# Side-chain swaps in a minibinder against DarP

The target is the dual-action ribosomal maturation protein DarP from Granulosicoccus.

Target sequence: MIDDELESNMDDSELPDDDQEEISRSQRKREADSVRDLGAHLAELGASELATIPIPEDILGAIHELHRIKAHGARKRQLGFLAKRMRQIDVEPVEAALEKIRQTARANTKNLHLVENWRDRLLGEVEGEGAKDALTAFLDEFVEADRQQFRHMQKQSIAERTAKRPPAATRQLFKAIRDVVMPAQSND

Starting binder sequence: MTDEERRRREALQDAAYDVFEELRRTPGPDPRLRELVLTVLMSDDNDEIARASEAMNDVVERLRAAA

Backbone model:
Amino acid sequence: MIDDELESNMDDSELPDDDQEEISRSQRKREADSVRDLGAHLAELGASELATIPIPEDILGAIHELHRIKAHGARKRQLGFLAKRMRQIDVEPVEAALEKIRQTARANTKNLHLVENWRDRLLGEVEGEGAKDALTAFLDEFVEADRQQFRHMQKQSIAERTAKRPPAATRQLFKAIRDVVMPAQSND
Amino acid sequence: MTDEERRRREALQDAAYDVFEELRRTPGPDPRLRELVLTVLMSDDNDEIARASEAMNDVVERLRAAA
């Protein structure tokens, strides 16, 4: 991966089996980089999330030490130590737990953009679209939404923004949009 | 879901929304904090929300201590 950035990825251009040892060395390098990346991703997690991942205590301790280190060179050495320790365990359960966290994060990001865009439109904060037109579009698309309630929340939120008050009404509008936009089929 | 569970979820989500609004004003926000906030706001699993809220608070404390 790093070598690909430096050399325009020429090492992988020859898929035919000209040299099995070179392919095997390339495969091992990519696998080692994958374990190193896994260690770095674990280091980004908070204590509560780490508790849900099945990692040995010594690896957890190494992650906690990495959180205390600020110097770039020392962090790099600690990441290397972490990667070495992780190559000595079965990482499949760890990878599965981390991937579940990542998949949830990706889905939440996509859904947030959708909800945030509707909120900005309803607040009249999108160029070329008035707040009234946005509300009409919203209610036309989401026919189950309570028209009176959304009109009230919109008015309260716009007034709140204009007066530069804390975002209590805007928070309620955001949550109401979320509940309508994200189907109830995944409730419970 | 009980009224108590609903009130707890709403309280956690209210706190996360305040952090979310602060992140919009922050140049180059911490990407882990952003992910945790999104989880609290968007999940429909109370256990996931509680865990993400706790993790969110841990990150906020670390960032505040570093400032």

Every structure and binding effect described here is a computational prediction, not a measurement.

## R25K/R34M

True or false: R25K/R34M would impair the binder's recognition of the target?

Prediction: False; recognition should improve, and this becomes the best design so far. Position 25 in helix 1 has no lasting target contact either way. In helix 2, R34 grazes target L112 and H113, while M34 makes no steady contact. Binder R51 newly rests against target S48, but the swapped residues' own contacts do not explain the gain.

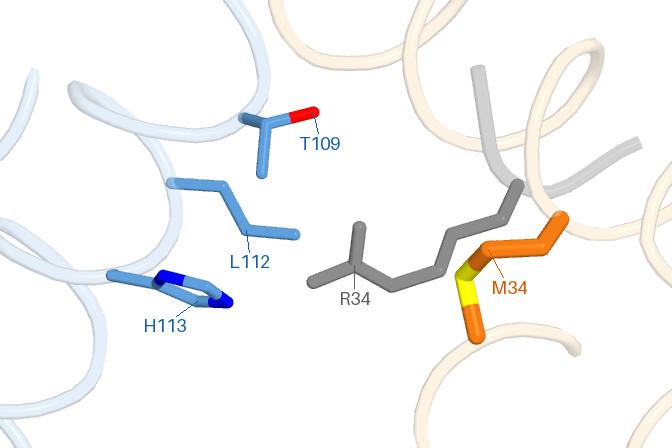
R34M with target T109, L112 and H113, showing the old side chain in gray, the new in orange and target residues in blue. Here and below, any dashes link polar atoms that lie close in one sampled model; the discussion ignores those that don't recur across predictions.

## D14Y

If the best design so far acquires D14Y, which way does binding move?

Prediction: Sharply downward, most likely. D14 in helix 1 lies against target R171 and forms salt bridges with R171 and K175. The variant cannot be placed reliably on the target, probably because a bulky, neutral ring suits this positive patch poorly.

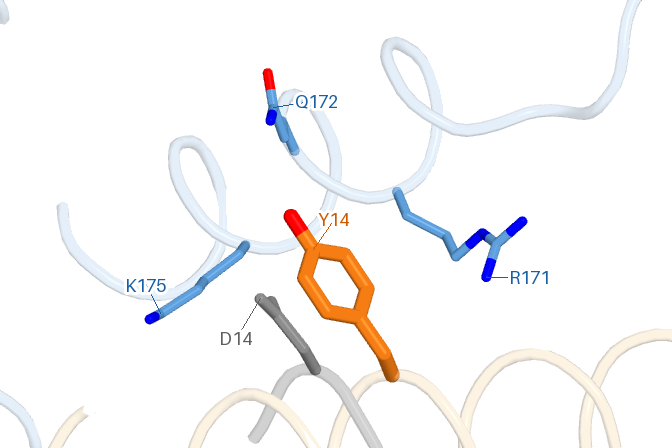
D14Y with target R171, Q172 and K175.

## F20Y

Does binding go down after F20Y?

Prediction: No, it should stay about level, so F20 remains. Either ring in helix 1 sits against target L112 and E116. The tyrosine adds hydrogen bonds to target E116 and R119, and binder M42 and D44 reach target Q185. The new bonds may only repay the cost of taking polar groups out of water.

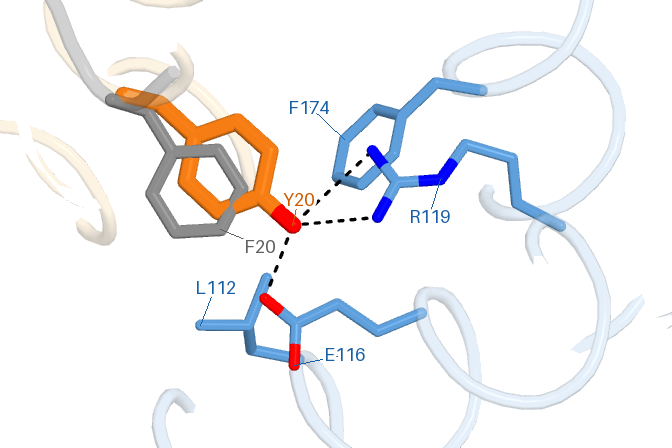
F20Y with target L112, E116, R119 and F174.

## D18E/T26V

Is D18E/T26V worth synthesizing for tighter binding?

Prediction: No, it is expected to bind worse. D18 in helix 1 forms a salt bridge with target R171 that the longer E18 fails to keep. Loop position 26 has no stable contact before or after. This suggests that geometry matters at 18 as well as charge, though neither swap is tested alone.

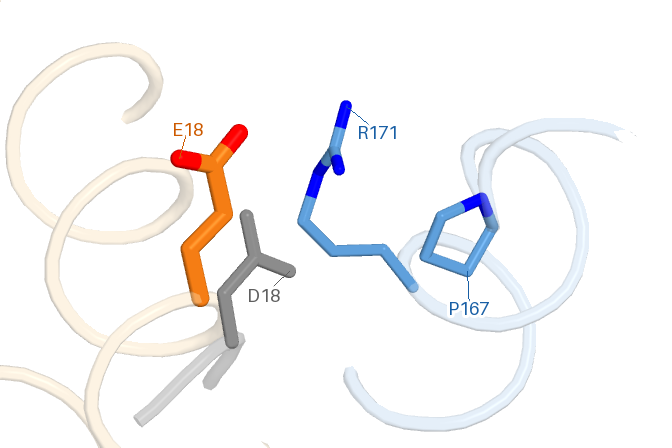
D18E with target P167 and R171.

## D18T/R51L

Is D18T/R51L positive, negative or null for affinity?

Prediction: Negative, most likely. Neutral T18 gives up the salt bridge to target R171. In helix 3, R51 touches target S48, whereas L51 touches T52. Binder Q13 also loses a hydrogen bond to target R178. The missing bridge, shared with the previous variant, is a plausible cause.

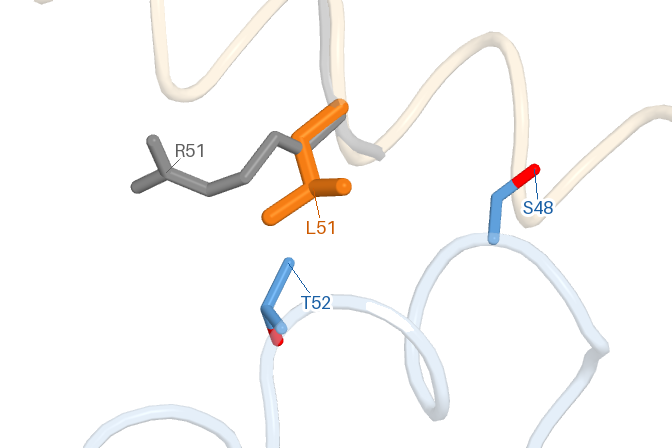
R51L with target S48 and T52, the earlier binder overlaid on the variant's pose.

## F20Y/E21K

Does F20Y/E21K gain or lose affinity?

Prediction: It loses a great deal, and no dependable pose emerges. F20 lies against target L112 and E116, while its helix 1 neighbor E21 forms a salt bridge with target R119. Since F20Y alone changes little, E21K is the likely cause: it puts a positive charge beside an arginine.

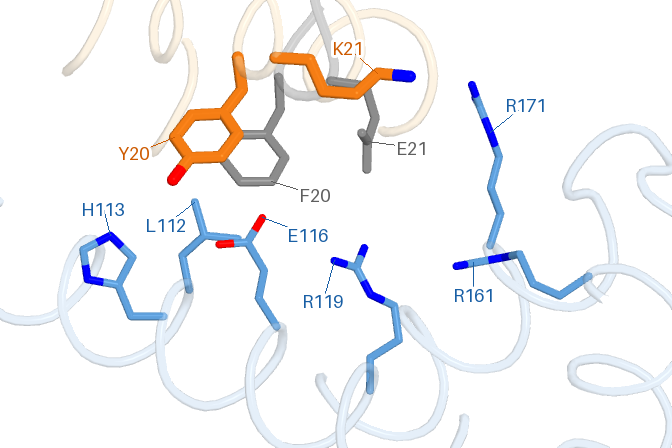
F20Y/E21K with target L112, H113, E116, R119, R161 and R171.

## E10F/L41Q

True or false: E10F/L41Q would impair recognition?

Prediction: True, and severely, leaving the binder's placement uncertain. Before the swaps, E10 in helix 1 has a backbone hydrogen bond with target K175. L41 in helix 2 has one with target R178 and also presses against F174. Polar glutamine may be a poor partner for that ring, but E10F could also contribute.

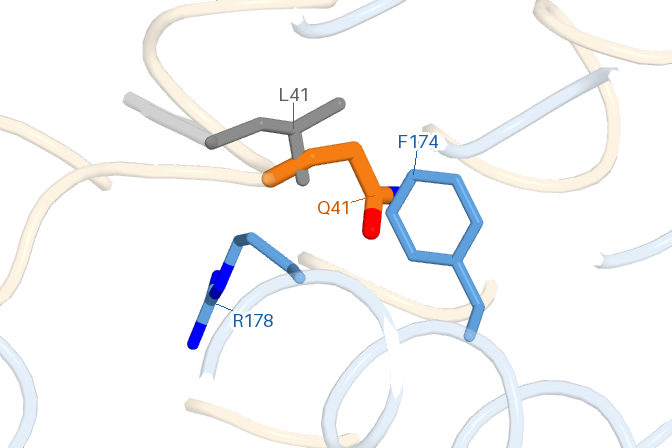
L41Q with target F174 and R178.

## E21M/R32L

Which way would binding move with E21M/R32L?

Prediction: Far downward, most likely, with no trustworthy pose. Uncharged methionine cannot replace the salt bridge from E21 to target R119. R32 in helix 2 only brushes target E44 and L45, so suspicion falls more on position 21, although the effects are not separated.

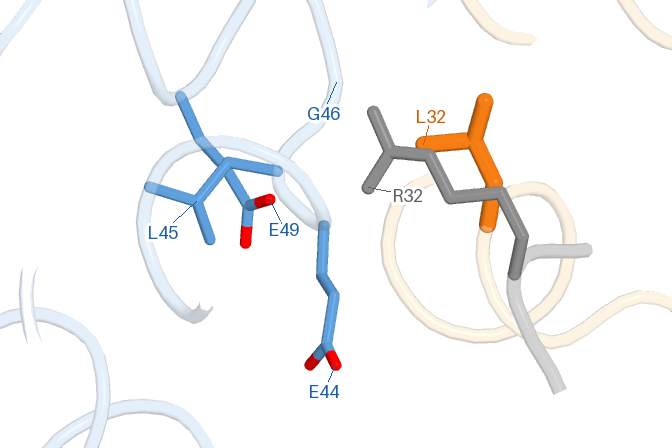
R32L with target E44, L45, G46 and E49.

## D18Q/D44L

After D18Q/D44L, does binding go down?

Prediction: Yes, steeply, and the variant finds no convincing pose. Glutamine lacks the charge that pairs D18 with target R171. D44 has no steady target contact, but leucine there may leave a greasy side chain exposed on a loop. Either swap could matter.

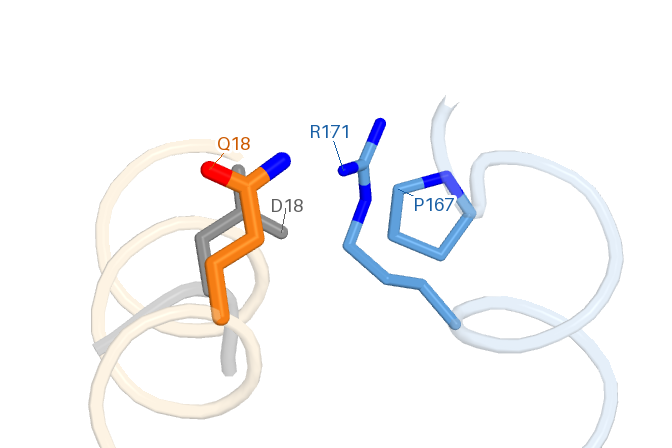
D18Q with target P167 and R171, the variant overlaid on the earlier design's pose.

## D14H

Is D14H worth making if the goal is tighter binding?

Prediction: No, it is expected to bind far worse, and its position on the target is unresolved. Histidine is mostly neutral and bulkier than aspartate. Like tyrosine, it probably sacrifices the salt bridges to target R171 and K175 while crowding the site.

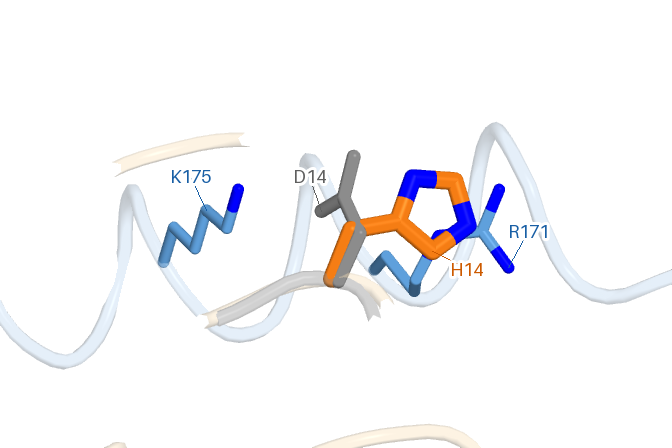
D14H with target R171 and K175, the variant overlaid on the earlier design's pose.

## Q13D/Y17N

How does Q13D/Y17N rate for affinity: positive, negative or null?

Prediction: Negative, most likely. In helix 1, Q13 hydrogen-bonds to target R178, while Y17 bonds to target R119 and nestles against P167, R171 and F174. The variant docks differently: D13 forms a salt bridge with target K76, and N17 touches target H72 and hydrogen-bonds to R75. Losing the broad tyrosine ring may help dislodge the original pose.

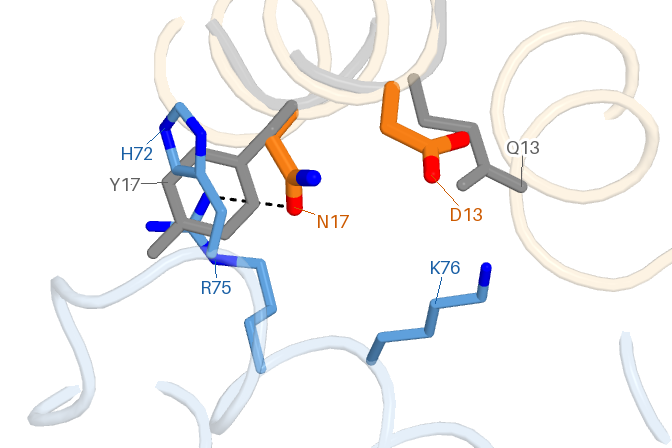
Q13D/Y17N with target H72, R75 and K76, the earlier binder overlaid on the variant's pose.

## P31E/D44S

Does P31E/D44S gain or lose affinity?

Prediction: It gains a great deal and becomes the best design so far. Position 31 in helix 2 holds no target contact either way, while loop residue S44 touches target S186, unlike D44. Binder R24 moves away from the like charges of target R119 and R161 but loses its salt bridge to D120. These small changes do not readily explain so large a gain, and neither swap can be credited alone.

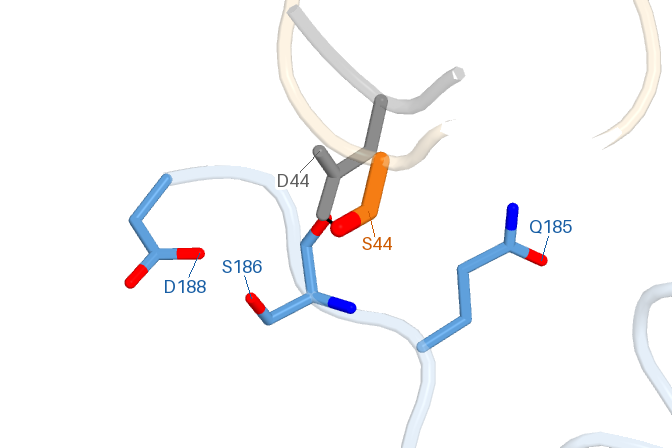
D44S with target Q185, S186 and D188.

## L38A

True or false: L38A would impair recognition?

Prediction: False; recognition should improve, and the swap is carried forward. Alanine in helix 2 meets the same target residues as leucine, N108, T109 and L112, so the smaller side chain may simply fit more comfortably. Binder R24 returns beside target R119, D120 and R161, which suggests its departure was not the main source of the previous gain.

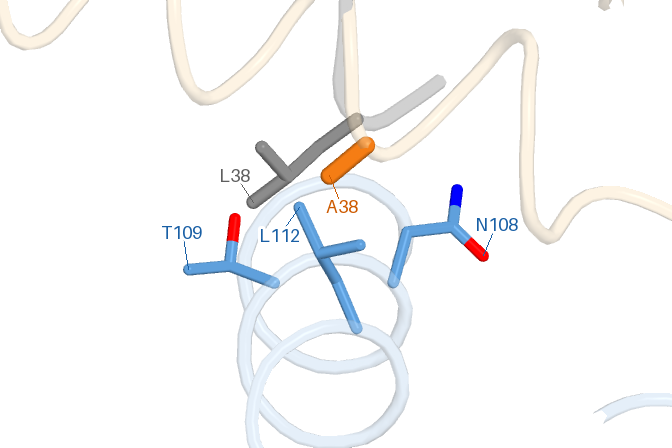
L38A with target N108, T109 and L112.

## D14E/R32E

If the best design so far takes on D14E/R32E, where does binding go?

Prediction: Downward, most likely. E14 keeps the salt bridges to target R171 and K175 but loses aspartate's close packing against R171. R32 by now hydrogen-bonds to the backbone of target E44 and forms a salt bridge with E49; the negative E32 does neither. Binder Y17 also slips off target T170. Both swaps may carry a cost.

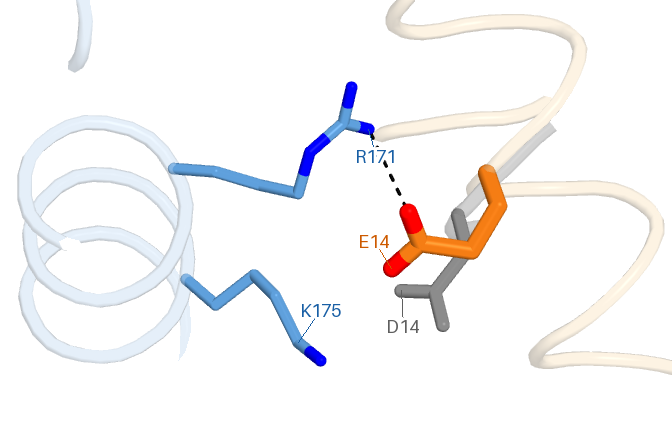
D14E with target R171 and K175.

## L36Y

Does binding drop after L36Y?

Prediction: No, it should hold roughly steady, and L36 stays. This helix 2 leucine just skims target E49, whereas tyrosine lies against it and adds a hydrogen bond. As at position 20, competition from water may cancel the benefit.

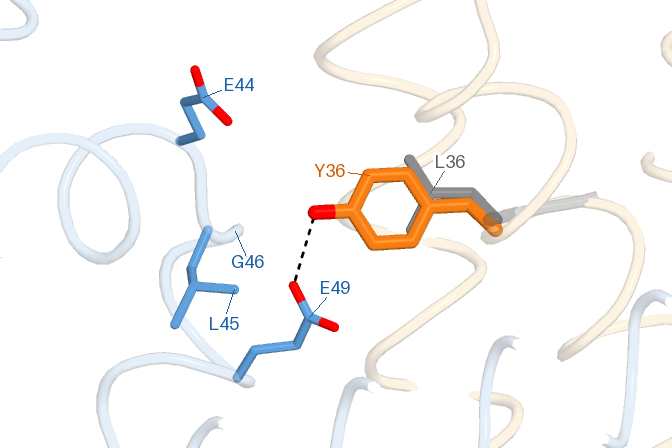
L36Y with target E44, L45, G46 and E49.

## D14P/F20Y

Would D14P/F20Y be worth synthesizing for tighter binding?

Prediction: No, it probably binds worse. P14 still touches target R171 but cannot form salt bridges, and proline may strain helix 1. Y20 keeps the contacts with target L112 and E116, adds packing against R119, and hydrogen-bonds to E116 and R119. Binder E10 also pairs with target K175. Given the earlier neutral result for F20Y, D14P is the likelier cause of the loss.

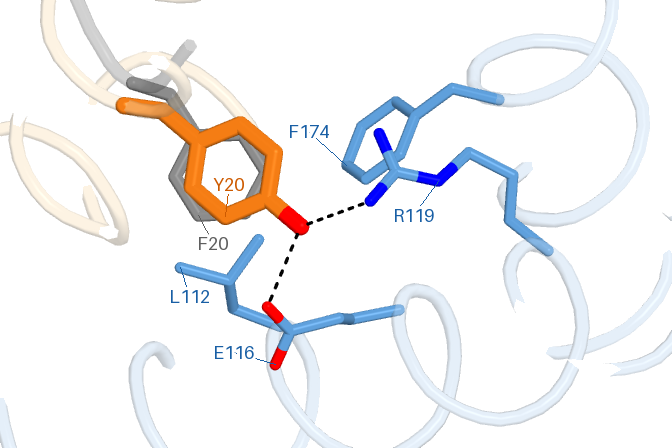
F20Y with target L112, E116, R119 and F174.

## M34Q/E54D

Is M34Q/E54D positive, negative or null for affinity?

Prediction: Null, most likely, so neither swap is kept. Q34 loses only the faint touch M34 now has with target L112. In helix 3, the shorter D54 preserves the hydrogen bond that E54 makes to target S48.

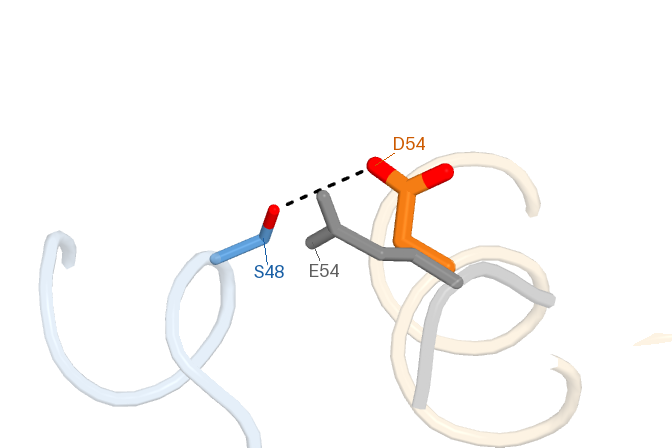
E54D with target S48.

## What does DarP want from a binder?

The best design overall carries R25K/P31E/R34M/L38A/D44S. It has a confidently modelled interface and is predicted to bind far better than the starting design.

Final binder sequence: MTDEERRRREALQDAAYDVFEELRKTPGPDERLMELVATVLMSSDNDEIARASEAMNDVVERLRAAA

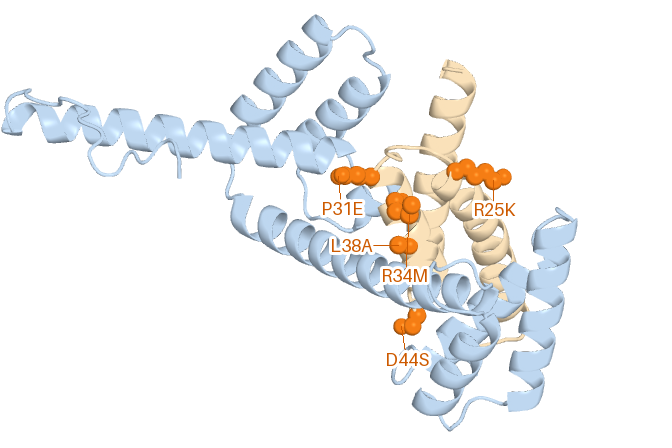
The final complex, with the target in pale blue, the binder in pale orange and side chains that differ from the start as orange spheres.

The predictions favor an acidic face on binder helix 1: D14 for target R171 and K175, D18 for R171, and E21 for R119 and R161. They also favor keeping the aromatic Y17 against target P167, T170, R171 and F174, along with Q13 near target R178. At binder position 20, phenylalanine and tyrosine do about equally well against target L112 and E116.

In helix 2, they favor a small alanine at 38 against target N108, T109 and L112. The best design also retains hydrophobic L41 against target F174, M42 against target L112 and M182, and positive R32 beside target E49, though none is tested alone. R25K/R34M and P31E/D44S are supported only as pairs.

The predictions argue against rings at binder position 14 and against neutralizing or reversing the acids at 14, 18 and 21. Even variants that lengthen D14 or D18 to glutamate fare worse, albeit alongside other swaps. Extra hydrogen bonds from tyrosine at 20 or 36 bring no clear predicted gain.